Scientist: The target is arsenate reductase from Moraxella atlantae: MAAYQVYGIKNCTTVKNALAQLDASGANYEFTDFKKAGVDENLLRDWIAQAGLAKILNKNSLTWRRLSHDEQASADTLDGAVALMTAKPNLIKRPILQYTDGLIVGFDKAAYQQLV

The starting minibinder is: SSEVLEELEMMLDLLAMLIELILITEDPEKKEEYFRRFKEVKEEMKELVENSPELTEEVKQDFSDRRIDAMDEYSELHEEYMEKREEEEEEEEQ

Colleague: All structures and binding outcomes here are computed, with no experiment behind them.

Scientist: Is the binder's I19L variant predicted to be stronger or weaker than the starting design?

Colleague: Neither, about on par. In the first helix, I19 lies against the target's L62 and R66. Leucine, similarly sized and hydrophobic, keeps only the L62 contact, at no apparent cost. The starting design remains the running best.

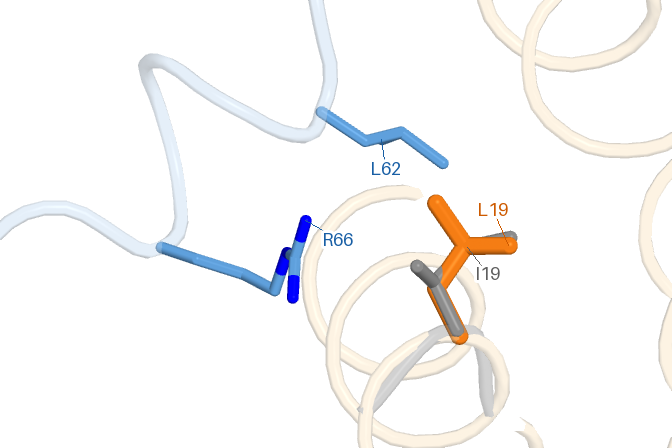
I19L beside the target's L62 and R66, with the old side chain gray, the new one orange and target residues blue. Only one of the repeated predictions is pictured each time, with dashes for its possible hydrogen bonds; some don't hold up in repeat predictions, and the text doesn't count them.

Scientist: Does A70S with E80R weaken or strengthen the predicted association?

Colleague: It does neither, so both are left behind. In the third helix, serine rests on the target's L62 as alanine does, probably because it is nearly as small. E80 only grazes the target's N11, while arginine brings a positive charge near its K35. Elsewhere, the binder's D72 gains a salt bridge to the target's R94, and E76 loses a hydrogen bond to the target's N90.

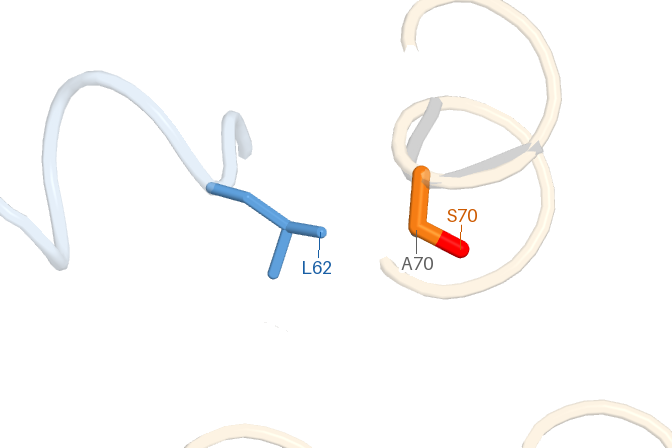
A70S beside the target's L62.

Scientist: Would E76K tighten or loosen the modelled grip?

Colleague: Loosen it greatly. The binder's E76 touches the target's I9, pairs with its K35 and hydrogen-bonds to its N90. With lysine, the binder has no reliable placement. A positive charge facing K35 is a plausible cause, though that doesn't show that the position needs an acid.

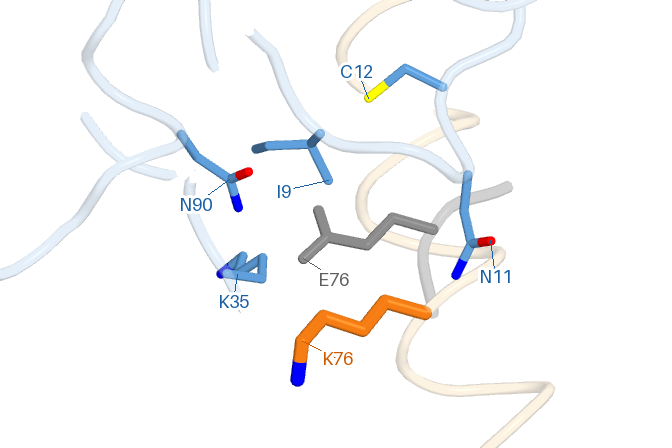
E76K with the target's I9, N11, C12, K35 and N90.

Scientist: After L23Y and F38L, is the binder expected to attach better?

Colleague: No, less well. Tyrosine leans on the target's R66, which L23 hardly reaches. But in the second helix, F38 packs against the target's L62, and the smaller leucine finds no lasting contact. The binder's I19 also loses touch with the target's R66. Losing the ring may be the cost, but the pair doesn't isolate it.

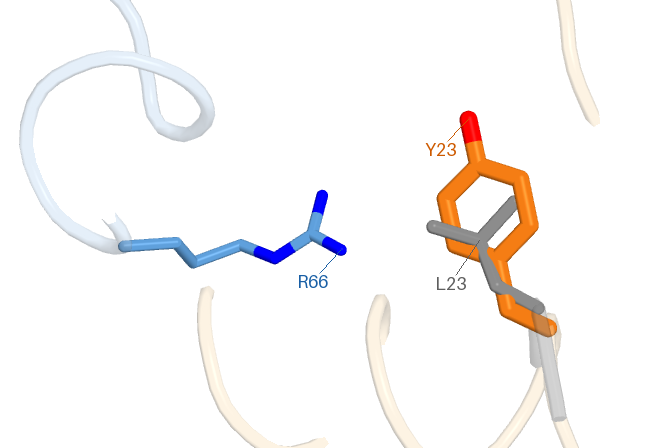
L23Y beside the target's R66.

Scientist: Would the variant with A70I and D72E be preferred for engaging the target?

Colleague: No, the running best is predicted to bind far better, and the variant has no dependable pose. A70 sits against the target's L62, where isoleucine may be too bulky. D72 nestles against the target's C12 and T14, hydrogen-bonding to the T14 side chain and the backbone of T13 and T14. Glutamate's extra carbon could spoil that geometry. Either change might be responsible.

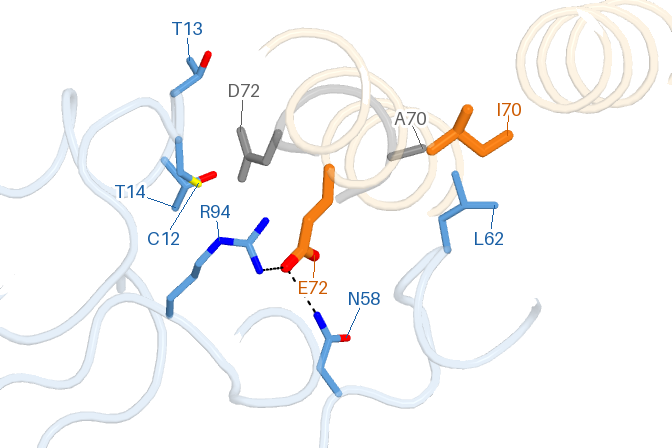
D72E and A70I with the target's C12, T13, T14, N58, L62 and R94.

Scientist: Is the variant with I68T and E80D a stronger or weaker binder?

Colleague: About level in the prediction, so neither change stays. Isoleucine and threonine at 68 both just brush the target's T14. Aspartate at 80 turns a glancing contact with the target's N11 into a hydrogen bond, but such bonds at an interface's edge often add little, since water competes for them.

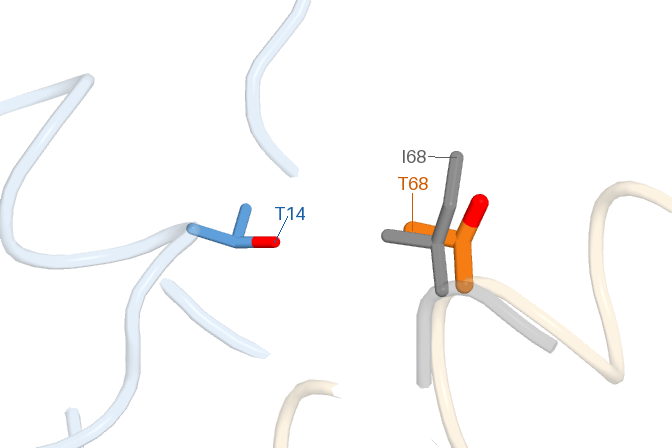
I68T beside the target's T14.

Scientist: Do L15F and A16V weaken or strengthen the association?

Colleague: They weaken it sharply in the prediction, leaving no trustworthy pose. The binder's L15 packs against the target's L62, and A16 against the target's R66. Both replacements are larger, and valine is less suited to a helix than alanine. Crowding seems plausible, though I can't assign it to either one.

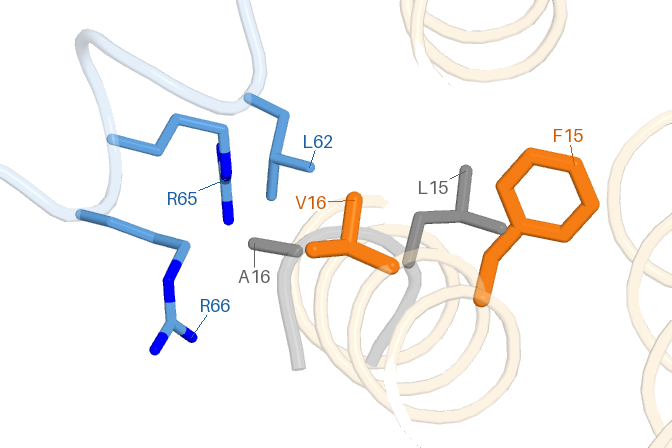
A16V and L15F with the target's L62, R65 and R66.

Scientist: Would K39M with E79G tighten or loosen the grip?

Colleague: Tighten it, by the prediction, and this becomes the running best. Neither residue at 39 has a steady target contact. E79 touches the target's N11 and pairs with its K16, whereas glycine barely reaches N11. Elsewhere, the binder's S75 gains a hydrogen bond to the target's T13 and E83 a salt bridge to its K10, while D69 loses one to its R94. The third helix may settle differently, but the contacts don't say which change helps.

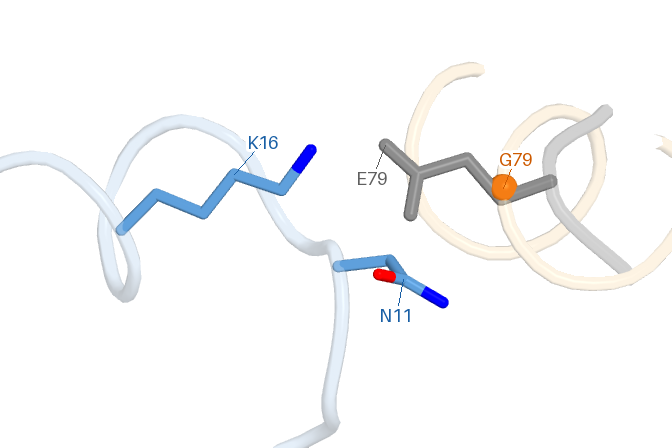
E79G with the target's N11 and K16.

Scientist: With E9M and A16Q, does the binder attach better than before?

Colleague: No, it is predicted to attach far less well, with no convincing placement. The binder's E9 makes a salt bridge and a backbone hydrogen bond with the target's R65, and methionine cannot supply the charge. Glutamine also needs more room than A16 does against the target's R66. Either could matter.

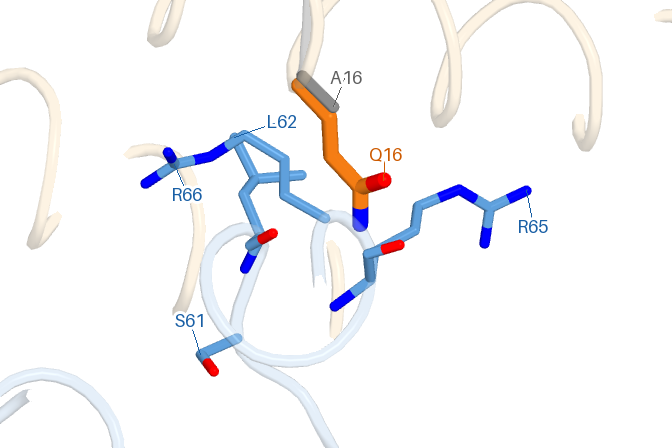
A16Q with the target's S61, L62, R65 and R66, the variant laid onto the earlier design's pose.

Scientist: Would A70W be preferred over the running best?

Colleague: No, its predicted binding is far poorer. Tryptophan leaves alanine's spot on the target's L62 and lies against its N60, S61 and R65. The binder's D69 gains a hydrogen bond to N60, but E9 and L12 lose their hold on R65. The big ring appears to displace the first helix from its partner, suggesting that position 70 needs to be small.

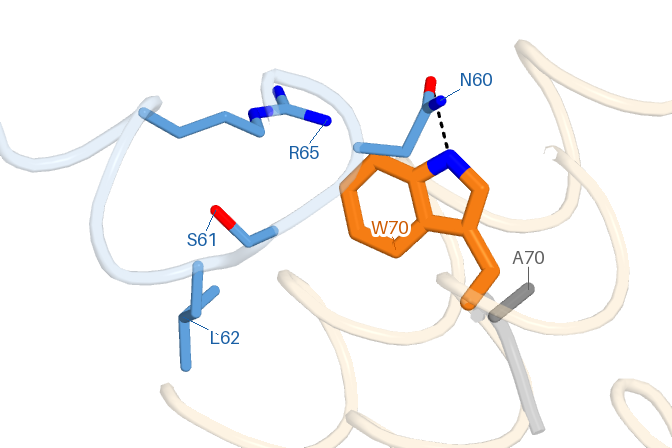
A70W with the target's N60, S61, L62 and R65, the old binder laid onto the new pose.

Scientist: Is the E73K variant stronger or weaker?

Colleague: Much weaker in the prediction, and no pose is credible. In the running best, E73 packs against the target's L62 and T63, hydrogen-bonds to their backbone and the T63 side chain, and pairs with the target's R66. Lysine cannot accept those hydrogen bonds and reverses the charge, which likely removes an anchor.

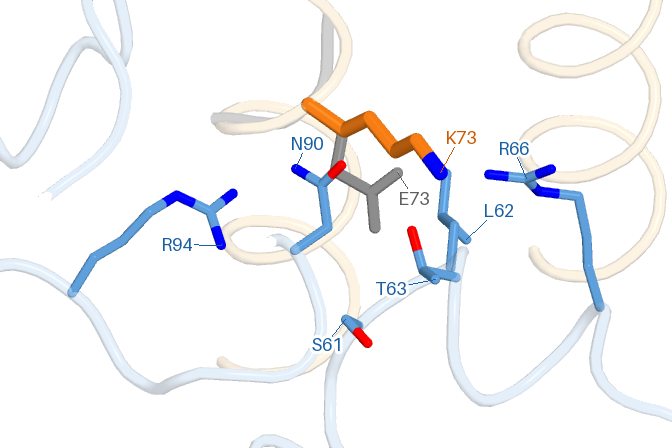
E73K with the target's S61, L62, T63, R66, N90 and R94, the variant laid onto the earlier design's pose.

Scientist: Does D13W weaken or strengthen the computed association?

Colleague: Neither, so aspartate stays. Its salt bridge to the target's R65 gives way to tryptophan packing on that arginine. The binder's A16 also meets R65, while E9 loses its backbone hydrogen bond there. A broad ring against arginine may roughly make up for the lost charge pair.

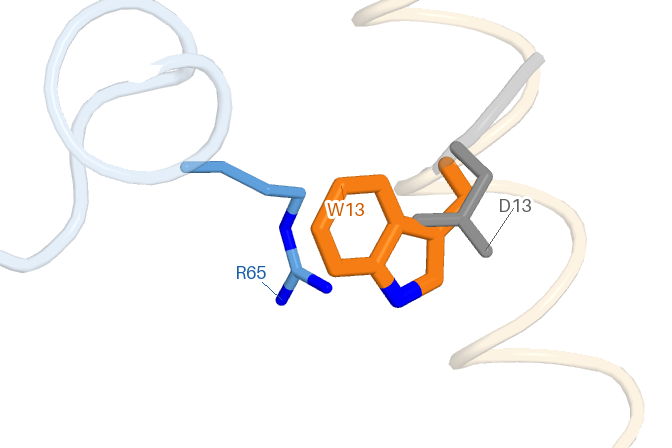
D13W beside the target's R65.

Scientist: Would E76I tighten or loosen the grip?

Colleague: Tighten it, as modelled, so it joins K39M and E79G in the running best. Isoleucine gives up glutamate's salt bridge to the target's K35 and hydrogen bond to its N90, but keeps contact with its I9 and adds C12. Covering that nonpolar patch seems worth more than the polar contacts. Lysine's poor showing therefore probably reflects its positive charge.

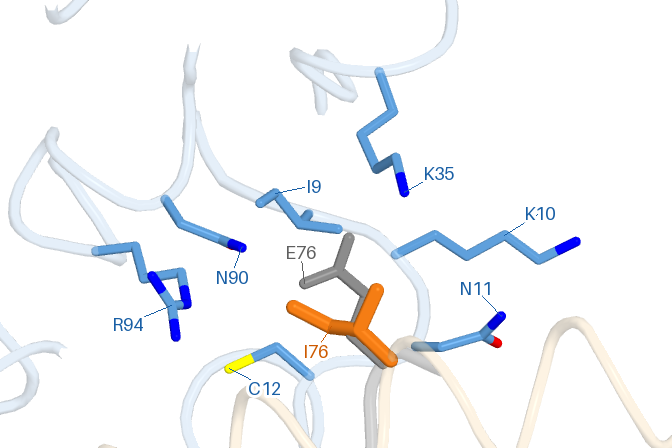
E76I with the target's I9, K10, N11, C12, K35, N90 and R94.

Scientist: After D13Y, is the binder predicted to attach better?

Colleague: No, less well. Tyrosine gives up the salt bridge and hardly meets the target's R65. The binder's E9 also loses its backbone hydrogen bond to R65, and E73 its packing on the target's N90. Unlike tryptophan, this ring seems to offer little in exchange for the charge.

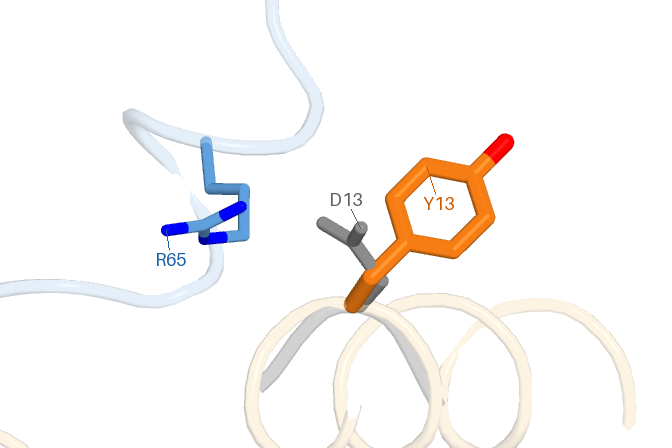
D13Y beside the target's R65.

Scientist: Would E6R with I19L be preferred for engaging the target?

Colleague: No, neither design has a predicted edge, so the running best stands. Position 6 makes no lasting contact with either residue. Leucine packs on the target's L62, which I19 now only skims. The binder's E73 trades packing on the target's N90 for a hydrogen bond, and E83 gains one to the target's N11, without any clear benefit.

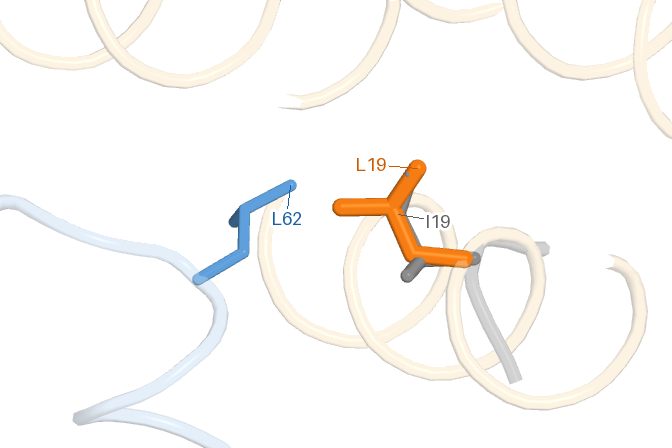
I19L beside the target's L62.

Scientist: Is the variant with A70Y and E73M stronger or weaker?

Colleague: Far weaker, by the prediction. Tyrosine keeps contact with the target's L62 and hydrogen-bonds to its R65, but the binder's E9 and L12 lose R65, as with tryptophan at 70. Methionine drops E73's hydrogen bonds to the target's L62 and T63 and barely reaches its N90. Both bulk and the lost anchor may contribute.

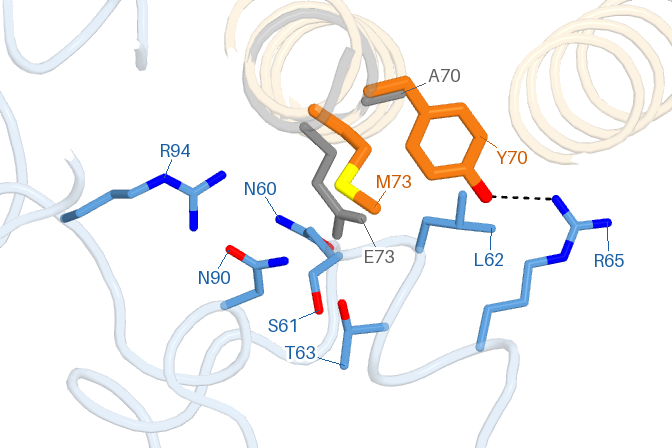
E73M and A70Y with the target's N60, S61, L62, T63, R65, N90 and R94.

Scientist: Do D13A and E73M weaken or strengthen the association?

Colleague: They weaken the predicted association greatly, and the binder finds no reliable position. Alanine cannot form D13's salt bridge to the target's R65, nor can methionine replace E73's hydrogen bonds around the target's T63. The earlier results make me suspect position 73 more, but this pair cannot settle it.

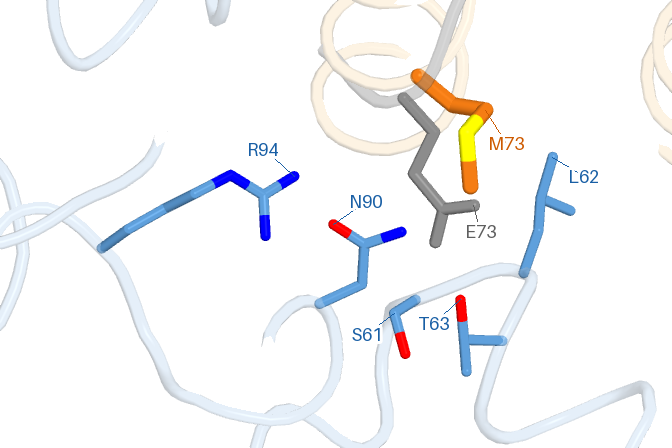
E73M with the target's S61, L62, T63, N90 and R94.

Scientist: Would L12F with E73I tighten or loosen the modelled grip?

Colleague: Loosen it a great deal. Phenylalanine keeps L12's contact with the target's R65 and adds its L62. Isoleucine at 73 still touches L62 but makes none of glutamate's hydrogen bonds, and the binder's S75 loses its bonds to the backbone of the target's N11 and T13. Extra packing apparently cannot replace this polar network, though phenylalanine's own effect is unknown.

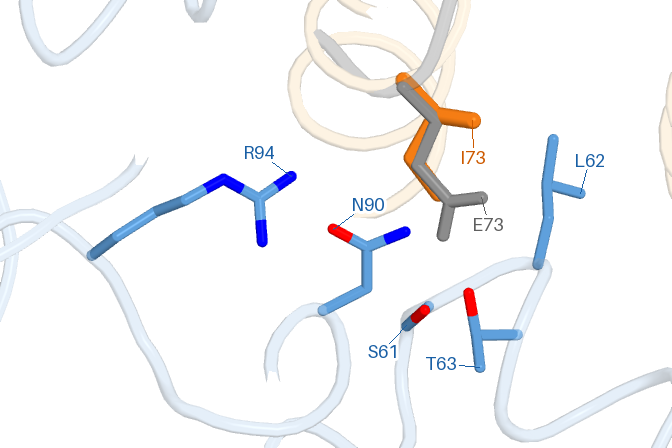
E73I with the target's S61, L62, T63, N90 and R94.

Scientist: After F38M, does the binder attach better?

Colleague: No, far less well in the prediction. Methionine fails to keep F38's contact with the target's L62. The binder's L15 also loses L62, A16 loses the target's R66, and E73 stops packing on its N90, although E83 gains a hydrogen bond to its N11. The rigid ring probably supports the surrounding packing, which also fits the result with leucine at 38.

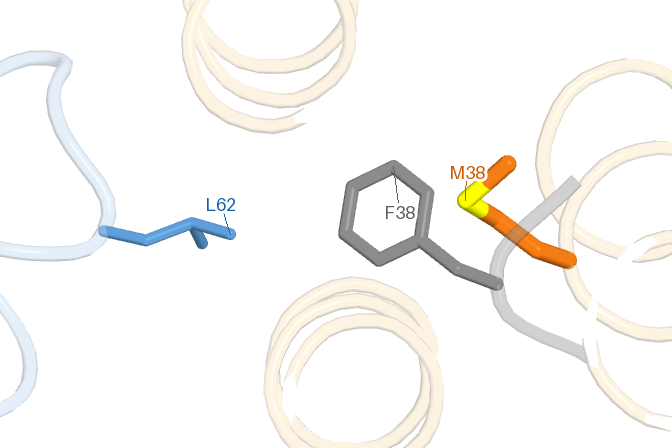
F38M beside the target's L62.

Scientist: Which design is best overall?

Colleague: The one carrying K39M, E79G and E76I. It has a confidently modelled interface and is predicted to bind far better than the start: SSEVLEELEMMLDLLAMLIELILITEDPEKKEEYFRRFMEVKEEMKELVENSPELTEEVKQDFSDRRIDAMDEYSILHGEYMEKREEEEEEEEQ

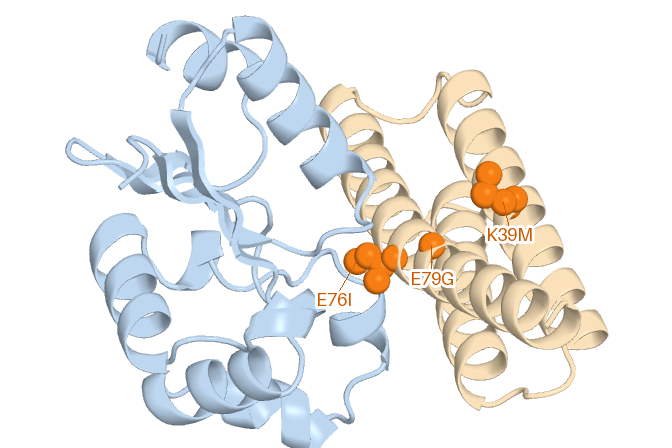
The whole final complex, with the target pale blue, the binder pale orange and side chains that differ from the start as orange spheres.

Scientist: What does this target want from a binder?

Colleague: The predictions favor a close fit around the target's L62, from the binder's L15, aromatic F38 and small residues at 16 and 70, though 16 is only ever changed in pairs. They favor glutamate at 73, hydrogen-bonding to the target's L62 and T63, and hydrophobic isoleucine at 76, covering its I9 and C12.

The best design also keeps D72 and S75 bonded along the target's N11 to T14, and E9, L12 and D13 on its R65, though tryptophan can stand in at 13. The binder's acidic D69, E80 and E83 pair with the target's R94, K35 and K10 respectively. Positions 6, 19, 68 and 80 appear tolerant of the changes tried.

The predictions argue against bulk at 70, lysine at 73 or 76, nonpolar replacements at 73, tyrosine at 13 and giving up the ring at 38.